# Notebook: a minibinder against the lysine-rich face of TatB

One lysine stood out at this site. It sits on a helix of the target, and in the starting model three separate helices of the binder reached it. More lysines lie around it, with a few aromatic residues and a short polar strand between them. The question was which side chains suit such a surface.

The target was the bacterial preprotein translocase subunit TatB, possibly only one domain of it.

Target sequence: MKFNKNDDGTYELDVTGYVCPHPQLYTLKCMEKLKDGMIMDVLIDNPSSVESVTQACNGKGYEILETTNPKSGVTALKIQK

The binder was a 71-residue minibinder.

Starting design: SRSLFDFVEELAEQAGIPEEDFLNLFVEFMENEEELTEEDYKREFEKFLRKYGVDADEYEEDFEEFISFLN

Structure prediction before any mutation:
Amino acid sequence: MKFNKNDDGTYELDVTGYVCPHPQLYTLKCMEKLKDGMIMDVLIDNPSSVESVTQACNGKGYEILETTNPKSGVTALKIQK
Amino acid sequence: SRSLFDFVEELAEQAGIPEEDFLNLFVEFMENEEELTEEDYKREFEKFLRKYGVDADEYEEDFEEFISFLN
């Protein structure tokens, strides 16, 4: 798992290479550490993990602002706290 | 209250160490939370600072705040 800082000053969490339940667990742990309204991109390479993270965000009231595919097999979720 | 990211941004500026390097140290601690003791975290935090030529003795209170975010 790796953090990067985007050019616009937002954070990116790379959870690629992990399988359930780790992408969901790590995404939620990191989202808890943001201030309200902050945005984090999460990179996921497993479709069922994308679903699990999406469901976890909905349960916490986090909004998924954008879903993109920056490269084959990788989904990027832009999540706001 | 101050978020992890606000704390790390300030800590990184004071230490002269890239913010991303501190965040990735935190991630390593979070991934190994069930396996590492506080003494292990302190040793790894001090080792990290010395890698950048920073005097670890000056950052003992910062270490305590850093690991407080694991809870």
């Amino acid at each position: 798992m790796k953090f990067n800082k985007n050019d616009d000053g937002t954070y990116e969490l790379d959870v690629t290479g992990y399988v359930c339940p780790h992408p969901q667990l790590y995404t939620l742990k990191c989202m808890e550490k943001l201030k309200d309204g902050m945005i984090m991109d999460v990179l996921i390479d497993n479709p069922s993990s994308v679903e699990s993270v999406t469901q976890a965000c909905n349960g916490k009231g986090y909004e998924i602002l954008e879903t993109t595919n920056p490269k084959s097999g990788v989904t990027a979720l832009k999540i706001q706290k | 209250s101050r978020s992890l990211f606000d704390f790390v941004e300030e800590l990184a500026e004071q230490a002269g160490i890239p913010e991303e390097d501190f965040l990735n140290l935190f991630v390593e601690f979070m991934e190994n939370e069930e396996e590492l003791t506080e003494e292990d975290y302190k040793r790894e935090f001090e080792k990290f600072l010395r890698k950048y030529g920073v005097d670890a003795d000056e950052y003992e209170e910062d270490f305590e705040e850093f690991i407080s975010f694991l809870n």

The central lysine is the target's Lys33. In the starting model it met the binder's Leu4 and Phe5 (helix 1), Phe26 (helix 2) and the backbone of Phe69 (helix 4). Helix 2 carried most of the remaining contacts, running past the target's Lys5, Phe3, Met1 and Lys29.

All structures here were computed, and so was every effect on binding, judged from how a structure prediction model rated the interface; nothing was measured. Each round tested one substitution on the reference, meaning the best design so far. Where a variant's placement on the target was too uncertain to read, the reasoning rests on the contacts the old residue had made.

## Round 1: E19K

Substituting Glu19, on helix 2, with lysine is predicted to diminish binding, so the starting design remained the reference. Glu19 had formed a salt bridge with the target's Lys5 and a hydrogen bond to its Tyr11, packing against both. The model gave no reliable placement for Lys19. The likely problem was charge: a positive side chain now faced a positive target residue.

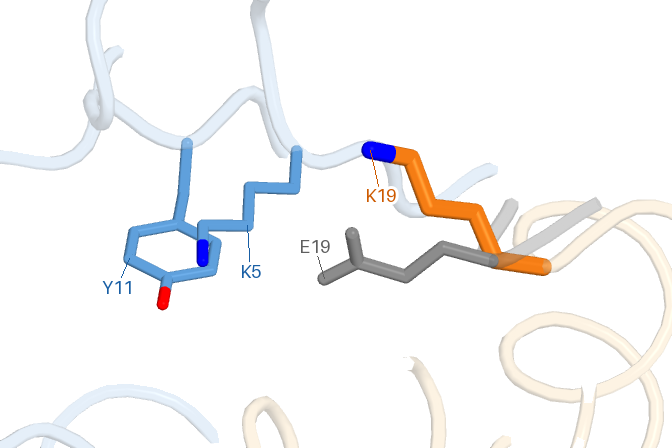
Close-up of E19K, with the old side chain in gray, the new one in orange and the target's Lys5 and Tyr11 in blue. Throughout, dashed lines are the polar contacts of just the one model drawn; the text follows the consensus of the predictions, so the two can differ.

## Round 2: N24W

This substitution scored far below the reference, which was kept. Asn24, also on helix 2, had packed on the target's Lys2 and Phe3, and its side chain had hydrogen-bonded to the backbone of Phe3. Contacts for Trp24 could not be read with confidence. Tryptophan is much larger and mostly apolar, so it probably could not stand in for a compact amide here.

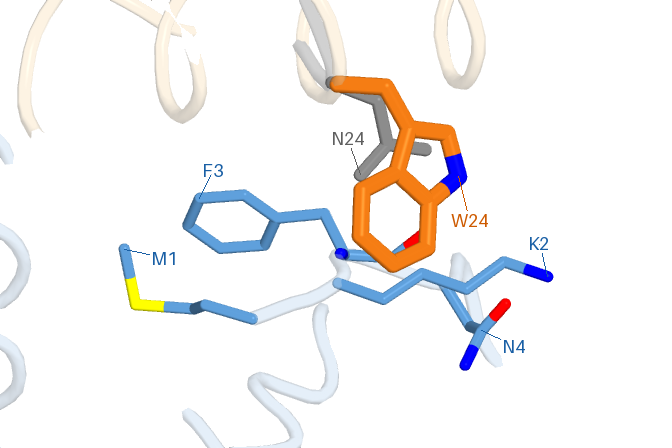
Close-up of N24W, laid onto the earlier design's pose, with the target's Met1, Lys2, Phe3 and Asn4.

## Round 3: E31L

Leucine at position 31 is predicted to diminish binding, and the reference did not change. Glu31 sits further along helix 2, where its side chain had hydrogen-bonded to the backbone of the target's Met1 and to Tyr18, while also packing on Met1 and Tyr26. Leu31 had no dependable pose. Leucine can pack but cannot hydrogen-bond through its side chain, which may account for the loss.

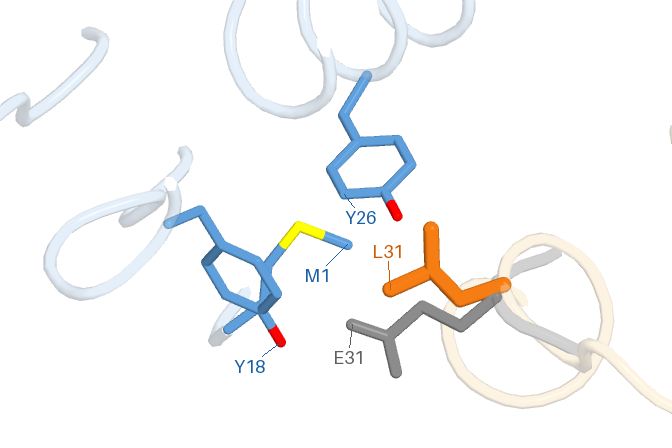
Close-up of E31L, with the target's Met1, Tyr18 and Tyr26.

## Round 4: M30E

The variant scored below the reference and was set aside. Met30, on helix 2, had packed on the target's Lys29. An acid beside a lysine looks sensible on paper, yet the prediction went the other way, and the new residue's position was too uncertain to show why. One possibility is that this spot had more use for an apolar chain than for another charge.

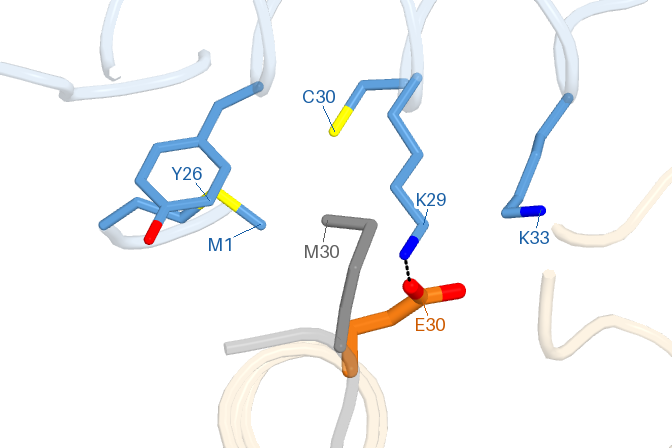
Close-up of M30E, with the target's Met1, Tyr26, Lys29, Cys30 and Lys33.

## Round 5: E20Y

Tyrosine in place of Glu20 is predicted to weaken binding, so the reference stood. Glu20, on helix 2, had packed on the target's Asn4 and Lys5, with a side-chain hydrogen bond to the backbone of Lys5. No trustworthy contacts emerged for Tyr20. Its bulky ring may have been a poor replacement for a slimmer polar group beside this strand.

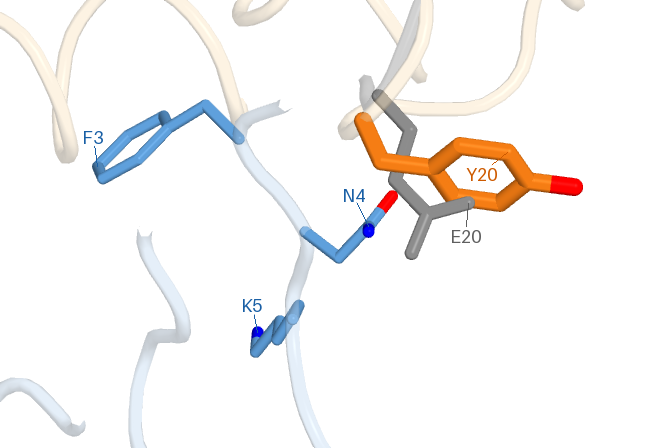
Close-up of E20Y, with the target's Phe3, Asn4 and Lys5.

## Round 6: F26S

Serine at position 26 scored below the reference, which carried on unchanged. Phe26, on helix 2, had packed on the target's Lys33, its only listed contact. The model was unsure where Ser26 would lie. Serine is small and polar, so it probably gave up most of the apolar surface that had covered the lysine's long chain.

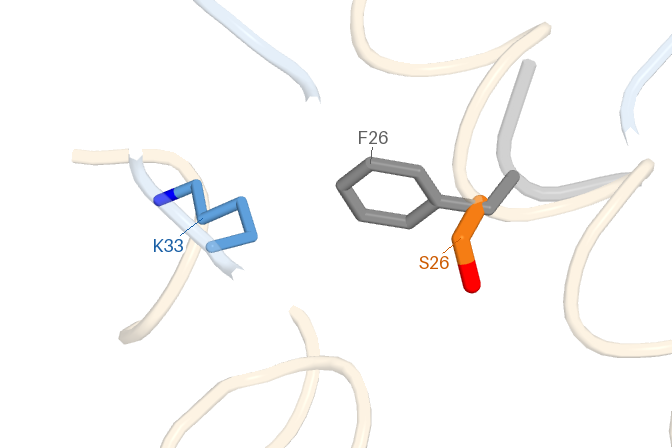
Close-up of F26S, with the target's Lys33.

## Round 7: E33H

Exchanging Glu33 for histidine is predicted to diminish binding severely; the reference was retained. Glu33, near the end of helix 2, had made a salt bridge with the target's Lys29. The prediction did not settle on a clear pose for His33. Histidine lacks the negative charge that had matched the lysine, which is the simplest explanation for the drop.

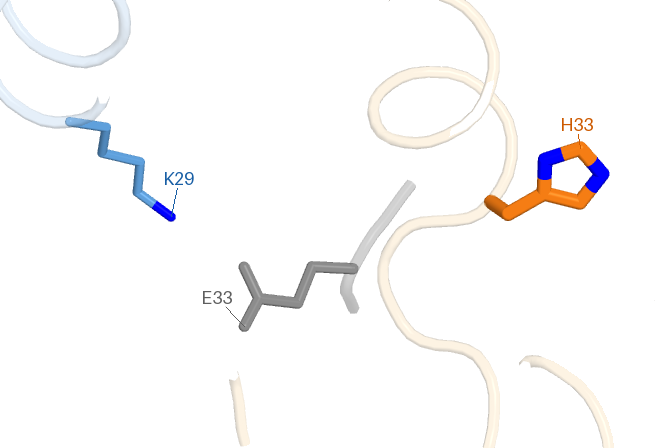
Close-up of E33H, laid onto the earlier design's pose, with the target's Lys29.

## Round 8: N24M

A second substitution at position 24 also scored far below the reference, and Asn24 stayed. In the reference this residue still packed on the target's Lys2 and Phe3 and hydrogen-bonded to the backbone of Phe3. Met24 could not be placed with confidence. Methionine is slimmer than the tryptophan of Round 2 but similarly lacks an amide, so losing that polar group plausibly mattered in both cases.

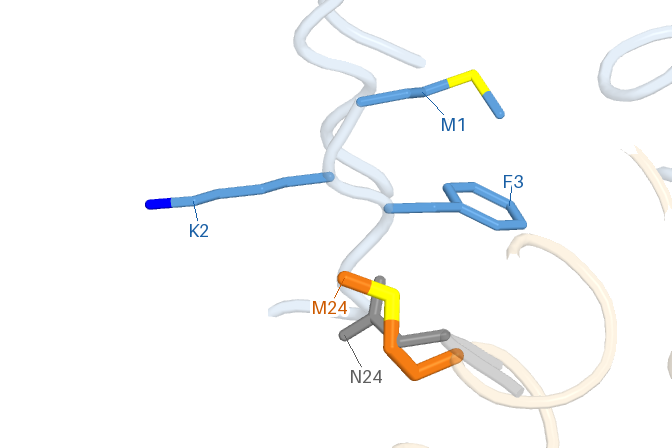
Close-up of N24M, with the target's Met1, Lys2 and Phe3.

## Round 9: E20H

Histidine at position 20 is predicted to diminish binding, leaving the reference as it was. Glu20's packing on the target's Asn4 and Lys5, and its hydrogen bond to the backbone of Lys5, were again what stood to be lost. How His20 would sit remained unclear. Like the tyrosine of Round 5, histidine brought a ring, and a ring may simply not suit this position.

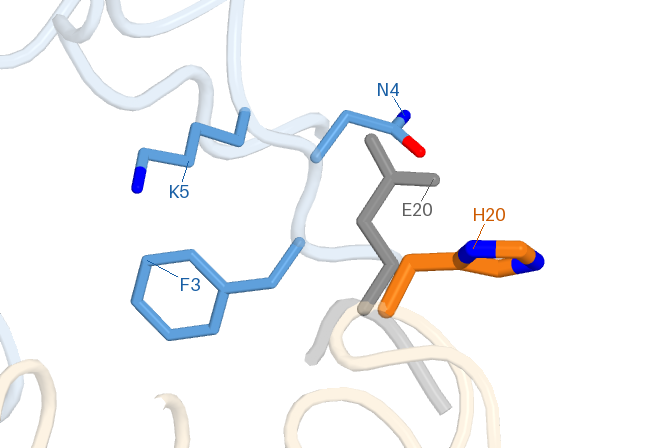
Close-up of E20H, with the target's Phe3, Asn4 and Lys5.

## Round 10: L23Q

Glutamine at position 23 scored far below the reference, so leucine was kept. Leu23, on helix 2, had packed on two aromatic residues of the target, Phe3 and Tyr11. The variant's contacts were not predicted firmly enough to interpret. Glutamine is about as long as leucine but polar, and it was probably a poor partner for those rings.

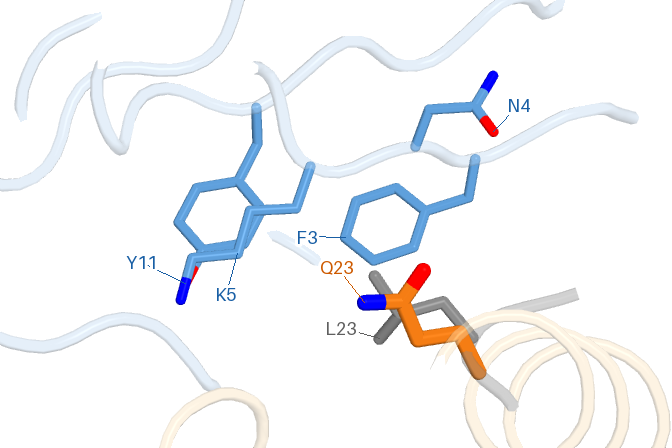
Close-up of L23Q, with the target's Phe3, Asn4, Lys5 and Tyr11.

## Round 11: E19R

Arginine in place of Glu19 is predicted to diminish binding, and the reference held. The residue it replaced had paired with the target's Lys5 and hydrogen-bonded to Tyr11. Arg19 had no firm placement. As with the lysine of Round 1, the reversed charge next to Lys5 offers the likeliest reason.

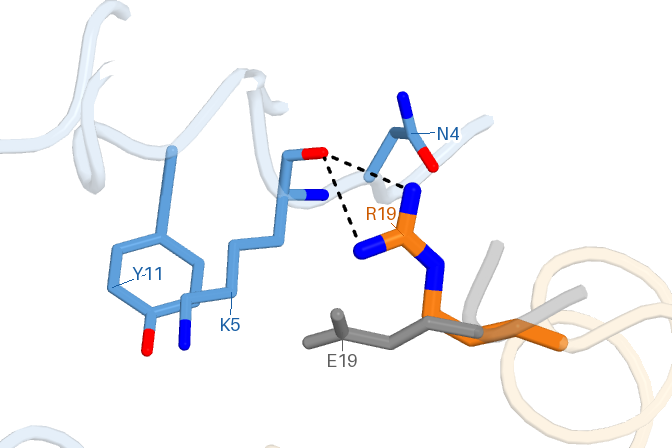
Close-up of E19R, with the target's Asn4, Lys5 and Tyr11.

## Round 12: M30Y

Tyrosine at position 30 scored far below the reference, and Met30 remained. The methionine had packed on the target's Lys29; the model could not say reliably what Tyr30 would touch. A flexible apolar chain had been exchanged for a larger, stiffer ring with a polar tip, and the site may have had little room for it.

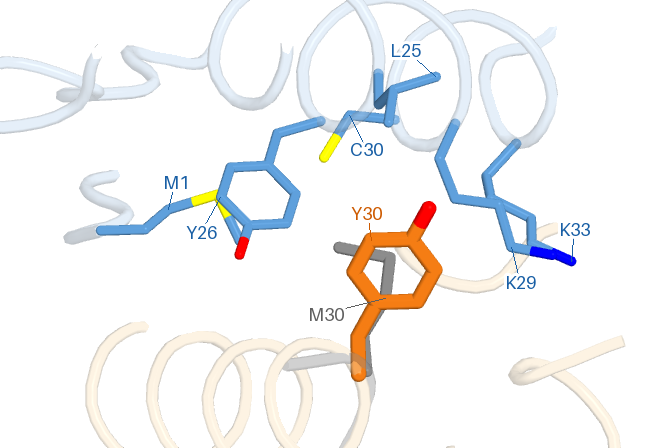
Close-up of M30Y, with the target's Met1, Leu25, Tyr26, Lys29, Cys30 and Lys33.

## Round 13: E31N

Asparagine at position 31 is predicted to diminish binding by a large margin, so Glu31 stayed in the reference. Glu31 had hydrogen-bonded to the target's Tyr18 and to the backbone of Met1. Asn31 was not confidently posed. Asparagine can still hydrogen-bond, so polarity alone was evidently not enough; its shorter, uncharged side chain may have fallen short of what glutamate offered.

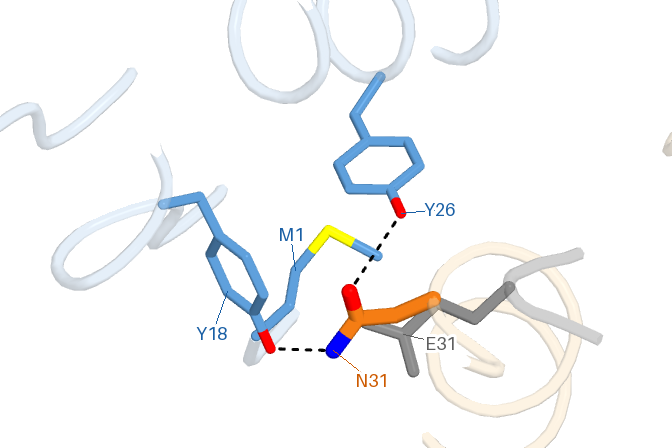
Close-up of E31N, with the target's Met1, Tyr18 and Tyr26.

## Round 14: E20N

Asparagine in place of Glu20 is predicted to boost binding, and this variant became the new reference. Glu20 had packed on the target's Asn4 and Lys5 and hydrogen-bonded to the backbone of Lys5. Asn20 kept that hydrogen bond and the packing on Asn4, but no longer packed on Lys5.

Neighbors shifted too. The binder's Leu23 now packed on the target's Asn4, Asn24 hydrogen-bonded to that same residue, and Met30 reached Tyr26. In exchange, Glu19 lost its hydrogen bond to Tyr11 and Asn24 its packing on Phe3. A short, neutral amide probably suited the polar strand better than the longer acid or either ring.

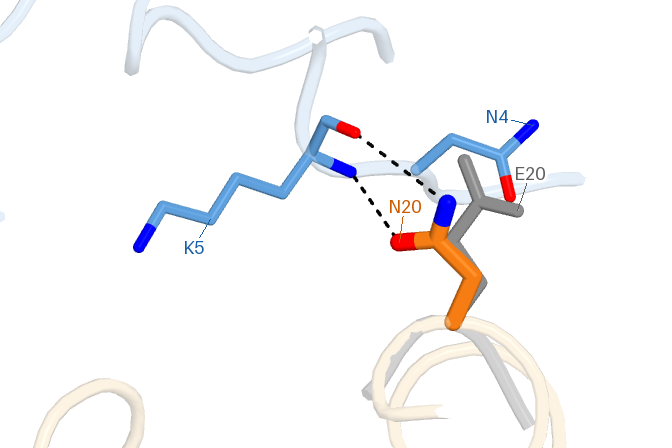
Close-up of E20N, with the target's Asn4 and Lys5.

## Round 15: N71Q

Glutamine at position 71 scored about level with the reference, so it was not carried forward. Asn71 is the binder's last residue, in a loop, and had made only marginal contact with the target's Lys33. Gln71 made no lasting contact at all. With so little at stake there, a near-neutral result was unsurprising.

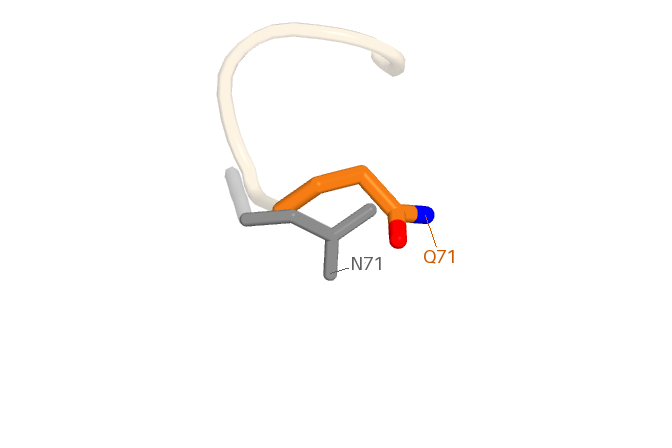
Close-up of N71Q, where no target residue is close enough to be drawn.

## Round 16: F5P

Proline at position 5 is predicted to boost binding by a large margin, and it joined E20N in the new reference. Phe5, at the start of helix 1, had packed on the target's Phe3, Tyr11, Lys33 and Leu34. Pro5 kept Tyr11 and Leu34, added Met38, and let go of Phe3 and Lys33.

Nearby, the binder's Leu4 gained a backbone-to-backbone hydrogen bond with Lys33, while Phe26 lost its packing on that lysine. The contact changes ran both ways and do not fully explain so large a gain. Proline is, however, well tolerated in the first turn of a helix, and its compact apolar ring may have let this end settle more closely.

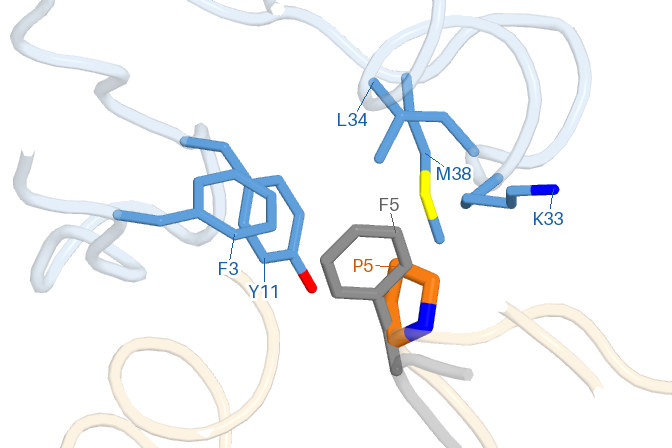
Close-up of F5P, with the target's Phe3, Tyr11, Lys33, Leu34 and Met38.

## Round 17: M30F

Phenylalanine at position 30 scored below the reference, so Met30 was kept. In the current reference Met30 packed on the target's Met1, Tyr26, Lys29 and Cys30; Phe30 held only Tyr26 and Lys29.

Around it, the binder's Phe26 regained packing on Lys33, Glu31 packed on Met1, and the backbone of Leu70 hydrogen-bonded to Lys29. Against that, Leu4 lost its backbone hydrogen bond with Lys33, and Glu33 its salt bridge with Lys29. The stiffer ring probably fitted this pocket of contacts less well than methionine's flexible chain.

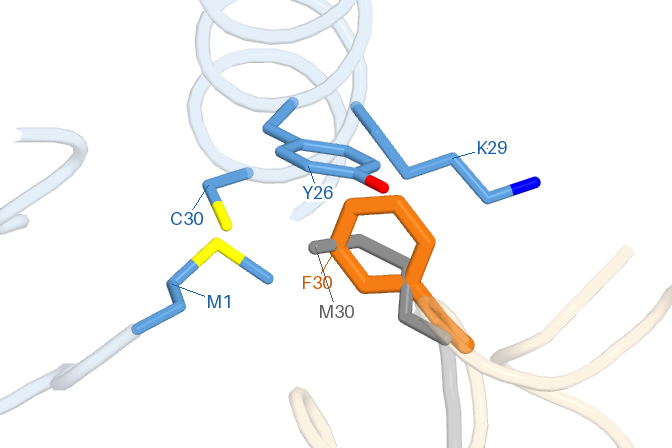
Close-up of M30F, with the target's Met1, Tyr26, Lys29 and Cys30.

## The best design

The reference from Round 16 finished as the overall best. It carried E20N and F5P, and it is predicted to bind far better than the starting design.

Final design: SRSLPDFVEELAEQAGIPENDFLNLFVEFMENEEELTEEDYKREFEKFLRKYGVDADEYEEDFEEFISFLN

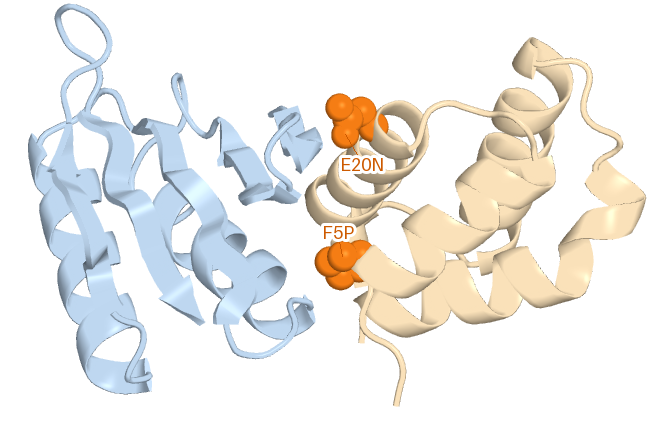
The whole final complex, with the target in pale blue, the binder in pale orange and the side chains that differ from the start as orange spheres.

## What this target wanted from a binder

The predictions favored a helix 2 that alternated its chemistry to match the target. Position 19 called for an acid facing Lys5, since both basic replacements scored lower. Position 33 likewise favored glutamate opposite Lys29, though only histidine was tried against it. Aspartate at position 6 paired with Lys35 in the final model, but was never varied.

Acids were not welcome everywhere near a lysine. At position 20, beside Asn4 and Lys5, a short amide outscored glutamate, and both rings tried there scored lower still. At position 30, glutamate, tyrosine and phenylalanine all fell below methionine, which favors a flexible apolar chain against Met1, Tyr26, Lys29 and Cys30.

Position 24 favored asparagine, which could hydrogen-bond to the backbone of Phe3; large or apolar replacements are best avoided. Position 31 favored glutamate, which reached Tyr18, over both leucine and asparagine. Position 23 favored an apolar side chain against Phe3 and Tyr11, on the evidence of a single polar replacement. Position 26 favored phenylalanine over serine in the starting design, although its contact with Lys33 was absent from the final model, so its later role is less certain.

At the start of helix 1, proline at position 5 brought the largest predicted gain, packing on Tyr11, Leu34 and Met38. It was tested only with Asn20 already in place, so its effect without that change is unknown. Position 71 seemed to tolerate a similar amide with little consequence.